Substitutions in a nanobody against an AraC-type domain protein

The surface that the nanobody covered combined strands, loops and helices. An exposed phenylalanine and leucine lay on one loop, polar and acidic groups lined the neighbouring strands, and a helix near the C-terminus presented aliphatic side chains between glutamines. The target was an AraC-type arabinose-binding/dimerisation domain-containing protein from Actinomycetota.

Target sequence: MGFTNKSTAETQDFGLAVDRSADLDDITVNFVSIRETHSLKDALAGLPNGQCACPHWGYVLAGTLTVDYGDREESYGPGDAFYMTPGHVPTAEAGSEFVQFSPKDQLAATVAAIQAHMQQLQQA

Starting nanobody: QLQLVESGGGLVQAGGSLRLSCTASGSAYVMGWFRQGPGKEREFVAVINLLVGSTYYVDSVKGRFTISRDNAKNTLYLQMNSLKSEDTAVYYCAAALFIPGGKQYWGKGTRVTVSS

Computed backbone of the complex, before any changes:
Amino acid sequence: MGFTNKSTAETQDFGLAVDRSADLDDITVNFVSIRETHSLKDALAGLPNGQCACPHWGYVLAGTLTVDYGDREESYGPGDAFYMTPGHVPTAEAGSEFVQFSPKDQLAATVAAIQAHMQQLQQA
Amino acid sequence: QLQLVESGGGLVQAGGSLRLSCTASGSAYVMGWFRQGPGKEREFVAVINLLVGSTYYVDSVKGRFTISRDNAKNTLYLQMNSLKSEDTAVYYCAAALFIPGGKQYWGKGTRVTVSS
């Protein structure tokens, strides 16, 4: 299938945000709705340089997505198409809505790395 | 795979209280409670960010429900006070690594029935 949308994508409600996802071939599409302002800084802390290496392409429908690259910061607002290059730490404001496209395998690898780090913290 | 086991459900009269517990077999970034009432879709109730301790509640339970954790026991709690008949549901513990593409893990649920 060559398309997806918010109403047919698989919904996961995380409380702080809602993620609606589907795969289009080797690309994962995520429609993200943000309920509460939060940063992924703490979740990414165990990765190299505390940053996400998975590239994202996307479009902001509402609100603000702020990305810290360490040496610079970028902000994306409604109507912006973006390329979030490797080495990013995103923060999204409450009320933000955006869609992002990521290589399926790289996204899965990032998730697995975060989970492995969290499991190491349980080693007592 | 992360495993979640809920307990503490039961029958209670309106106005009463219950405390639900959820023990996790491992780490998560966010844990929370969802519920599914008769004939309804599963809905969000409360969530806590396990790294920083911040919490968020659906409006219908604010002031009545409190989410908390005991990191030493790897246990999540939901204190439910001033229960109403509309709180009748199966309550599910959930855990997530919230990032786009992250997975969410669910317990089997614990039933709460609020009688009038």

The structures and binding effects described here were computed rather than measured, and are at best plausible estimates. Numbering runs sequentially along each chain and follows no antibody scheme. All substitutions were in the binder, and each variant was made from the parent, the best design up to that point.

Variant 1. Q104V replaced a CDR3 glutamine that packed against target F14 and hydrogen-bonded to the backbone of target D13, while its own backbone bonded to target Q12. The variant underperformed in silico and could not be placed reliably on the target. Valine is short and has no amide, so it probably could not hold this end of the loop against the strand.

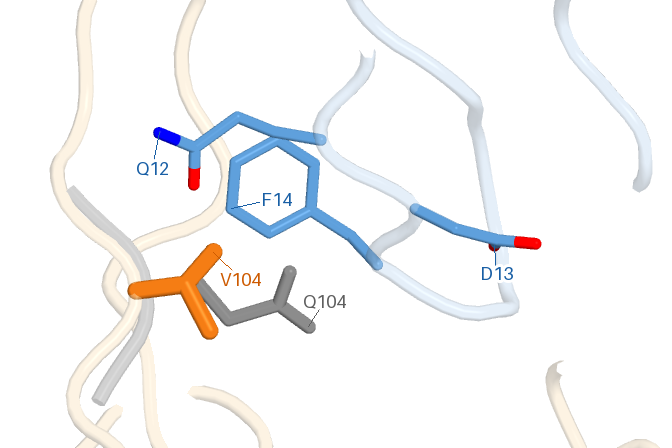
Q104V beside target Q12, D13 and F14, with the old side chain in gray, the new one in orange and target residues in blue. In every panel, a dashed line is a polar contact in that particular model; the discussion ignores those that don't recur across predictions.

Variant 2. A96F enlarged an alanine that rested against target F14. Predicted binding was about the same, and the parent was kept. The new ring also lay against F14, while contacts shifted elsewhere: binder Y29, for example, reached target M118 but lost its hydrogen bond to target S39. The gains and losses may have cancelled.

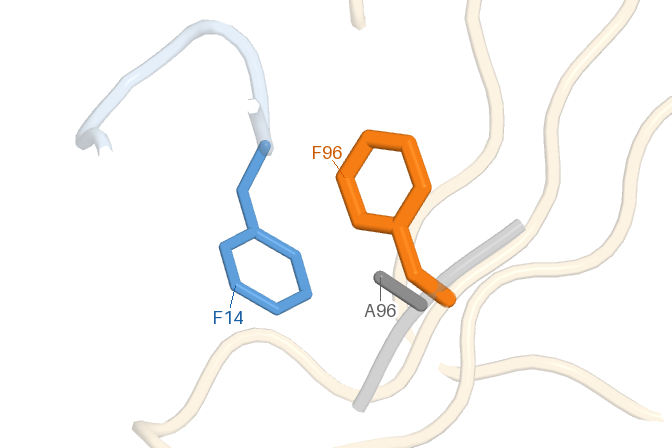
A96F beside target F14.

Variant 3. Y29D/Y56D exchanged two tyrosines for aspartates. Binder Y29 had touched target A43 and hydrogen-bonded to the backbone of S39, and binder Y56 had lain against target R35 and E36. The variant was predicted to bind far worse, with no dependable binding mode. Losing both rings and adding negative charge near target E36 and D42 could each have contributed.

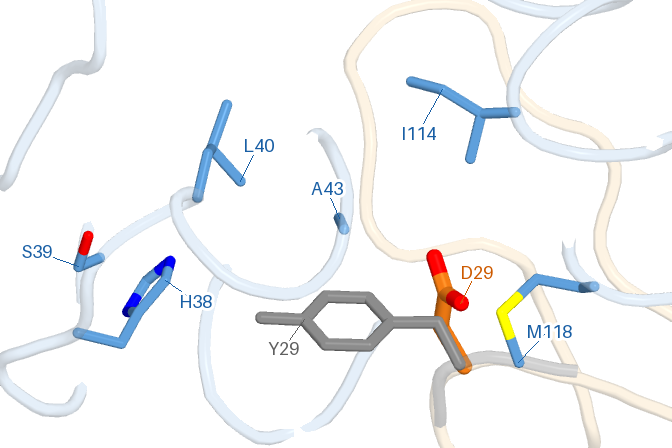
Y29D with target H38, S39, L40, A43, I114 and M118.

Variant 4. G26S/G102T gave side chains to two glycines. The first had grazed target Q122, and the second had made a backbone hydrogen bond to target Q12. The pair underperformed in silico, and its position on the target was uncertain. A branched threonine may have crowded or strained CDR3, although the serine could also have mattered.

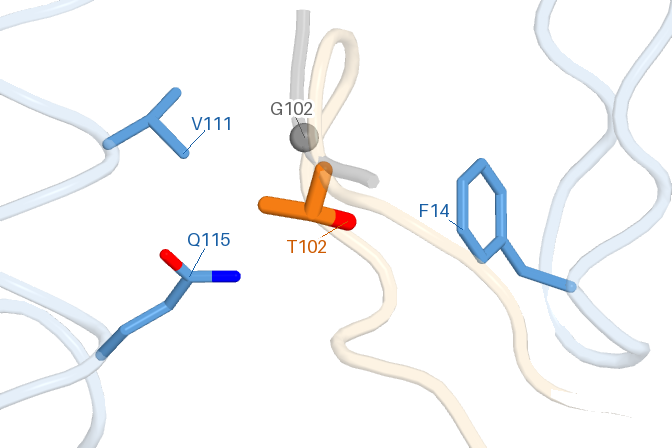
G102T with target F14, V111 and Q115.

Variant 5. V52A/F98P shortened a valine that just reached target D42 and replaced a phenylalanine that contacted target F14, A17 and H38. This variant outperformed the parent in silico and took its place. Binder A52 made no lasting contact, P98 retained only target F14, and binder I99 lost target I114. Contacts therefore did not explain the gain. Proline may have stiffened CDR3 in a suitable shape, but it was not introduced alone.

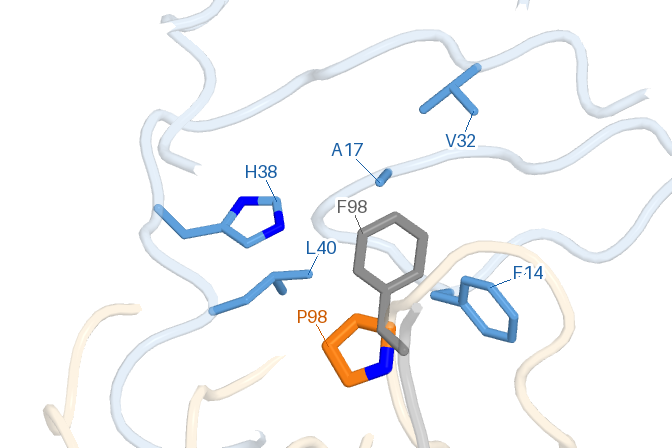
F98P with target F14, A17, V32, H38 and L40.

Variant 6. Q104R put arginine in place of the glutamine that engaged target Q12, D13 and F14. Predicted binding was worse. Arginine nevertheless touched all three residues and hydrogen-bonded to Q12 and the D13 backbone, so the contacts offered no clear cause. Its longer, charged side chain may have been more costly to immobilise and strip of water.

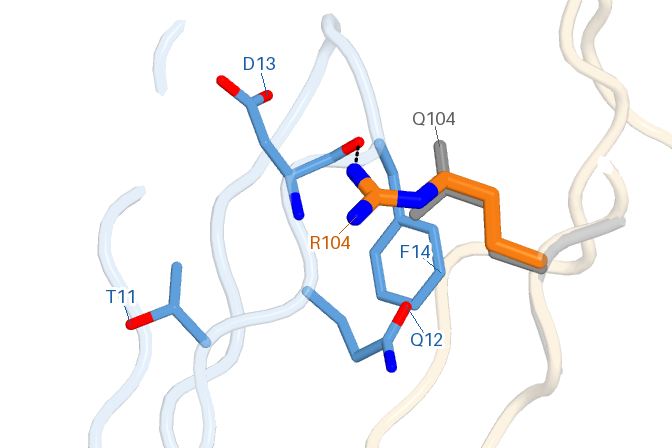
Q104R beside target T11, Q12, D13 and F14.

Variant 7. A96Y/Y105H changed the alanine against target F14 and a tyrosine that, in this parent, only brushed target Q115. The combination underperformed in silico. Binder Y96 lay against target F14 and hydrogen-bonded to its backbone, whereas H105 found no stable partner. Between them, binder P100 lost target Q100, and binder G101 lost its backbone bond to target D19. Disturbance of the loop tip, by either substitution, probably outweighed the new bond.

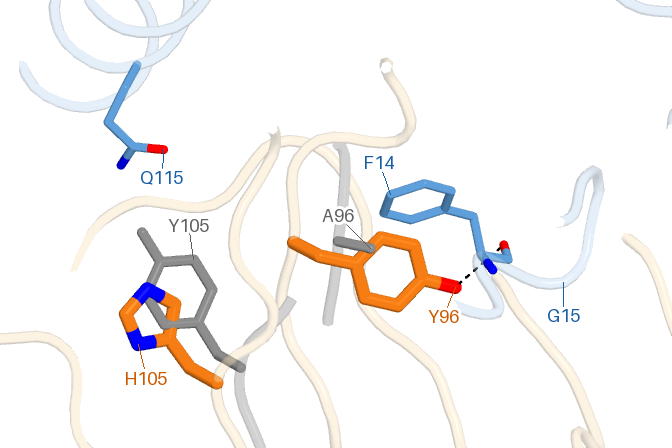
A96Y/Y105H with target F14, G15 and Q115.

Variant 8. L51V trimmed a CDR2 leucine that leaned on target D42. The variant was predicted to bind about as well as the parent and was not carried forward. Valine kept the same contact, suggesting that the extra reach of leucine added little beside this acidic residue.

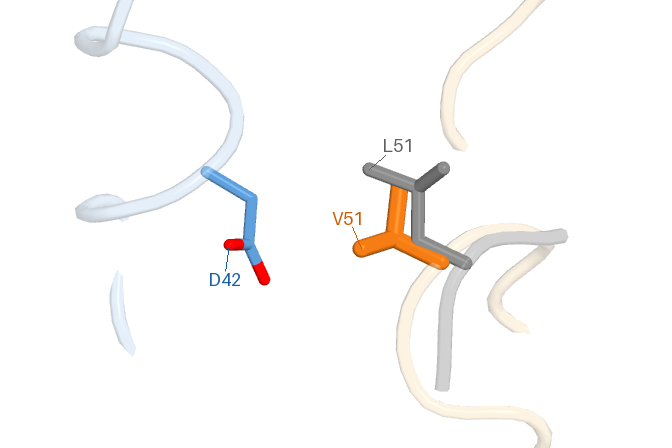
L51V beside target D42.

Variant 9. T55N/G102R altered a threonine with no persistent target contact and the glycine whose backbone bonded to target Q12. It underperformed by a wide margin in silico, and no reliable complex emerged. Arginine was the likelier cause, since it brought a large side chain into the interface where there had been none, but its effect was not isolated.

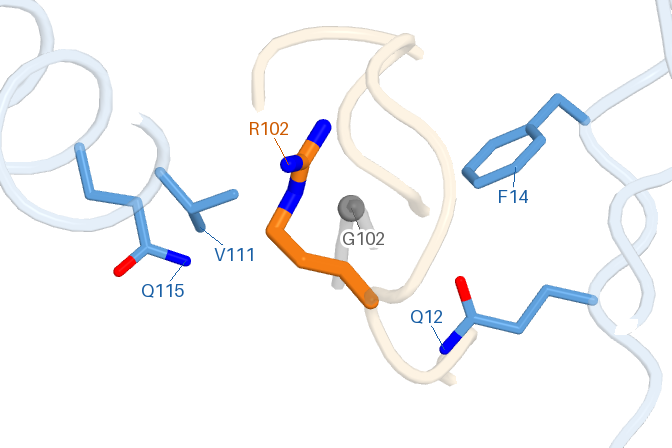
G102R with target Q12, F14, V111 and Q115.

Variant 10. L97N/G102R paired the same replacement of the glycine at target Q12 with a change to a leucine that packed against target I114 and Q115. Predicted binding was again far worse, and the binding mode was unresolved. Two large losses sharing G102R strengthened the suspicion of arginine, while leaving the effect of asparagine unknown.

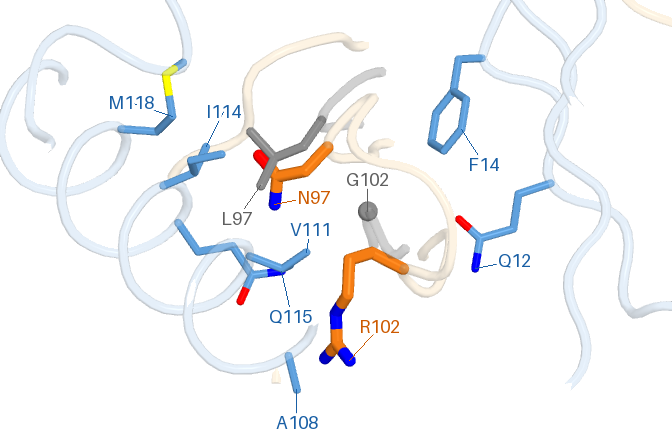
L97N/G102R with target Q12, F14, V111, I114, Q115 and M118.

Variant 11. L97D/I99V changed the leucine against target I114 and Q115, along with an isoleucine against target L40 and V111. The variant was predicted to bind worse. Binder D97 retained target I114 alone, V99 touched target L40 and I114 but not V111, and binder V47 lost target G15. A carboxylate beside a nonpolar helix face, a less well filled hydrophobic patch, or both could have accounted for the decline.

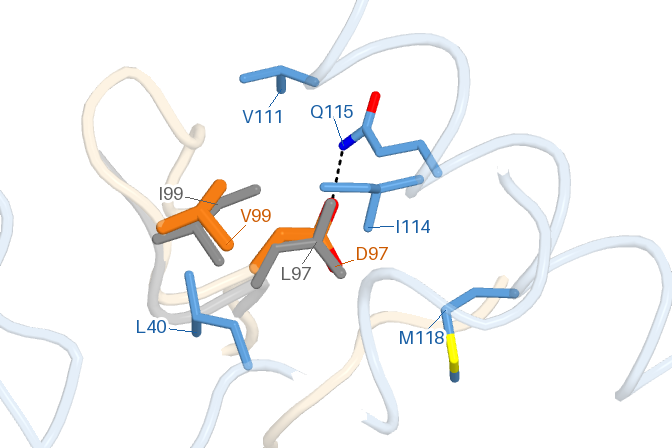
L97D/I99V with target L40, V111, I114, Q115 and M118.

Variant 12. S27H/L97F introduced rings in place of a serine touching target Q122 and the leucine touching target I114 and Q115. The result was roughly level in silico, so the parent stayed. Binder H27 contacted target M118 and Q122, and F97 exchanged target I114 for M118 while keeping Q115. The helix seemed to accommodate the added bulk without rewarding it.

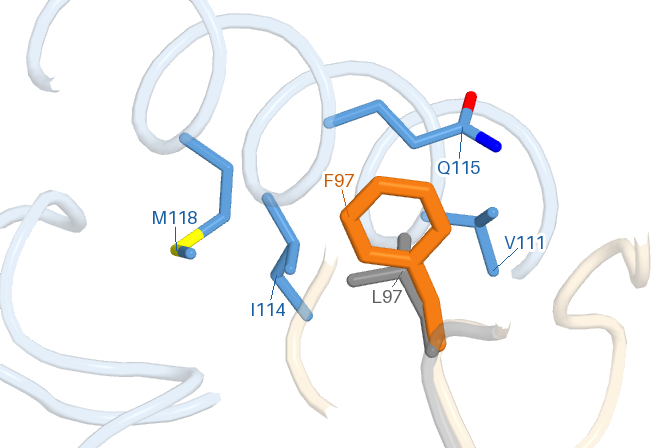
L97F with target V111, I114, Q115 and M118.

Variant 13. L51E/A96G made the leucine beside target D42 acidic and removed the methyl group that touched target F14. The variant was predicted to bind better and became the parent. Binder E51 stayed against target D42 despite their like charges, and G96 had no consistent contact. Binder N49 gained target L16, while binder L97 lost target Q115. These contacts did not readily explain the improvement. Glycine may have let CDR3 settle differently, but neither substitution could be credited separately.

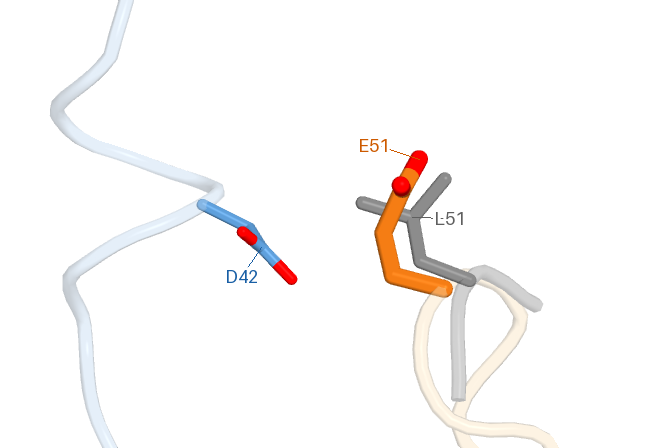
L51E beside target D42.

Variant 14. A28D/V47T replaced an alanine at the fringe of target M118 and a framework valine that covered target G15 and L16. The pair underperformed in silico. Both new residues kept the old contacts, which left the cause open. Threonine resembles valine in shape, so the cost may have come from burying its hydroxyl, or else from placing aspartate near the methionine.

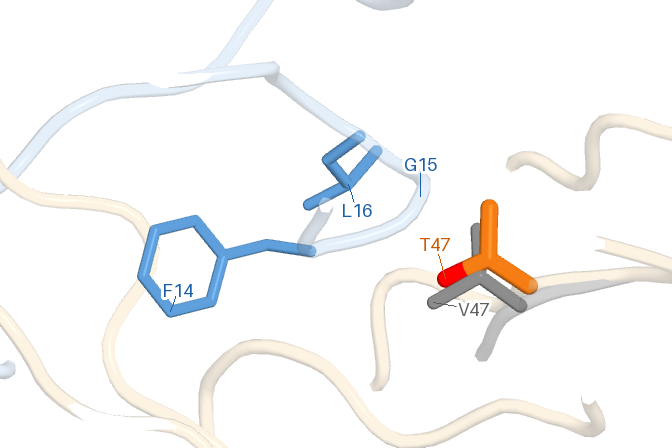
V47T with target F14, G15 and L16.

Variant 15. L97T put a small polar residue in place of the leucine, which now packed only against target I114. It outperformed the parent in silico and was carried forward. Threonine made just glancing contact with target F14, A43 and I114, but binder I99 regained its packing against I114. The smaller, uncharged side chain may have allowed that isoleucine to seat more fully on the helix.

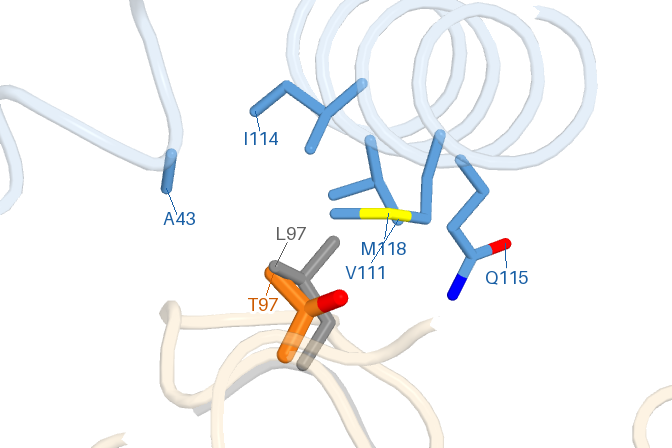
L97T with target A43, V111, I114, Q115 and M118.

Variant 16. S27D/P100S changed a serine that touched target M118 and Q122, with a backbone hydrogen bond to the latter, and a proline that rested on target N30 and Q100. Predicted binding was far worse. Binder D27 kept only the backbone bond, while S100 still touched target N30 and now hydrogen-bonded to target Q100. That bond apparently could not offset some combination of lost packing, added charge and a looser loop.

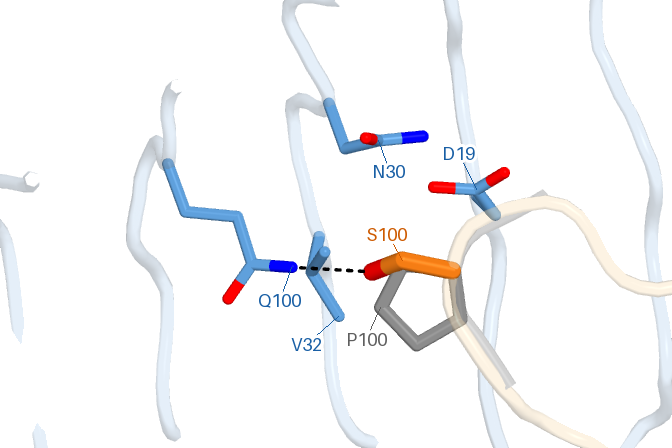
Binder P100S with target D19, N30, V32 and Q100.

Variant 17. P98L replaced the proline lying against target F14. The variant underperformed in silico. Leucine contacted target L16 and H38 instead, and binder T97 and Y105 gained contacts on the C-terminal helix. However, binder S27 and P100 lost packing against target Q122 and Q100, respectively, and binder Q104 lost its backbone bond to target Q12. Such widespread effects of a single substitution supported the idea that proline organised the loop.

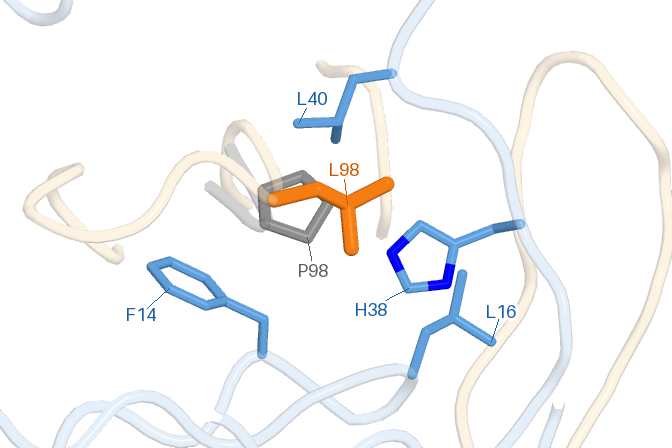
P98L with target F14, L16, H38 and L40.

Variant 18. P100Y/G101A enlarged both the proline on target N30 and Q100 and the glycine whose backbone bonded to target D19. This variant was predicted to bind far worse. Both positions left their partners and merely skimmed target F14 and V111, with A101 also near target Q12. Binder P98 moved from target F14 to H38, and binder Q104 lost its backbone bond to Q12. The bulkier loop tip probably no longer fitted against the strands.

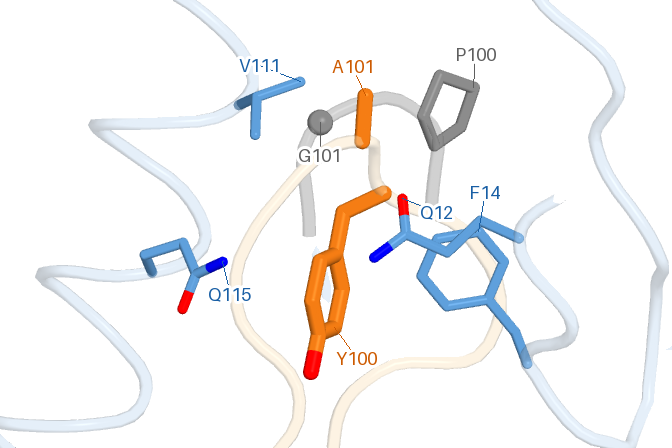
P100Y/G101A, with the old binder laid onto the new pose, beside target Q12, F14, V111 and Q115.

Variant 19. G102W placed tryptophan at a glycine that by now only lightly touched target Q12, F14, D19 and V111. It underperformed the parent in silico. The indole packed against target F14, V111, I114 and Q115, and binder Y29 gained a bond to the backbone of target D42. Meanwhile, binder I99 lost target V111 and I114, and binder S27 lost packing against target Q122. Tryptophan seemed to compete for a surface that isoleucine already served well.

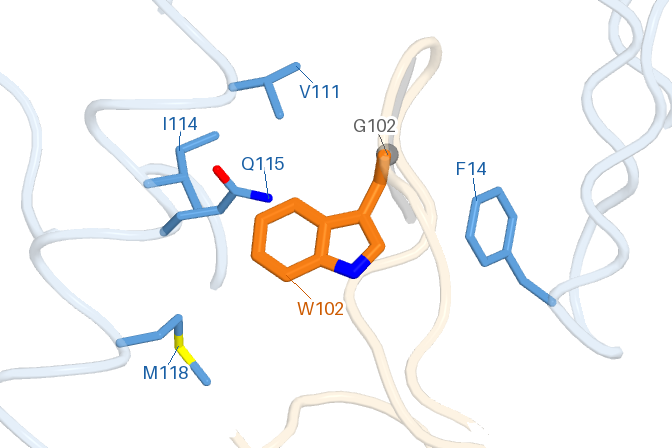
G102W with target F14, V111, I114, Q115 and M118.

The best design overall was variant 15, which carried L51E/V52A/A96G/L97T/F98P. It was predicted to bind far better than the starting nanobody, and its interface was modelled with confidence.

Final nanobody: QLQLVESGGGLVQAGGSLRLSCTASGSAYVMGWFRQGPGKEREFVAVINLEAGSTYYVDSVKGRFTISRDNAKNTLYLQMNSLKSEDTAVYYCAAGTPIPGGKQYWGKGTRVTVSS

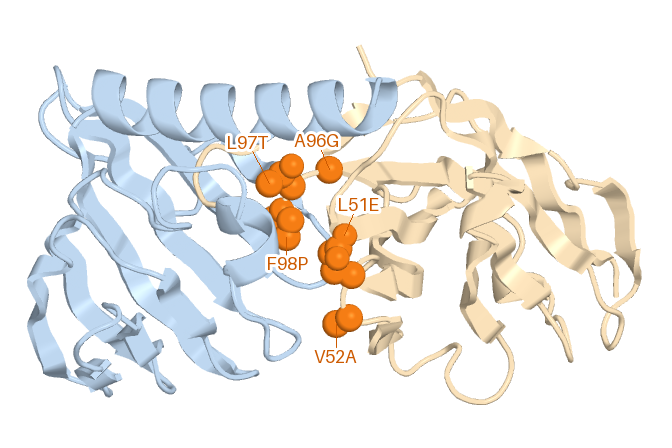
The whole final complex, with the target in pale blue, the binder in pale orange and the side chains that differ from the start as orange spheres.

Against this target, the predictions favored a CDR3 with compact side chains around a few well-placed contacts. Binder position 98 preferred proline against target F14, and isoleucine at 99 covered the hydrophobic patch of target L40, V111 and I114. Binder P100 and G101 fitted the strands at target N30, Q100 and D19. Glycine was favored at binder position 102, and glutamine at 104, where it joined target Q12, D13 and F14. Small, neutral threonine was preferred to leucine at binder position 97, the only improvement traced to a lone substitution.

Outside CDR3, the favored design kept a serine at 27 beside target M118 and Q122, and tyrosines at 29 and 56 against target A43 and R35, respectively. Its nonpolar V30, F34, F44 and V47 covered target D13, G15 and L16. Binder E51, A52 and G96 arrived in paired substitutions, so their individual value remained uncertain.

The predictions disfavored variants that put side chains on binder G101 or G102, replaced P98, P100 or Q104, or brought aspartate to binder positions 27, 28, 29, 56 or 97, although many of these changes were tested only in pairs. They gave no reward for added aromatic bulk, whose new contacts tended to come at the expense of existing ones.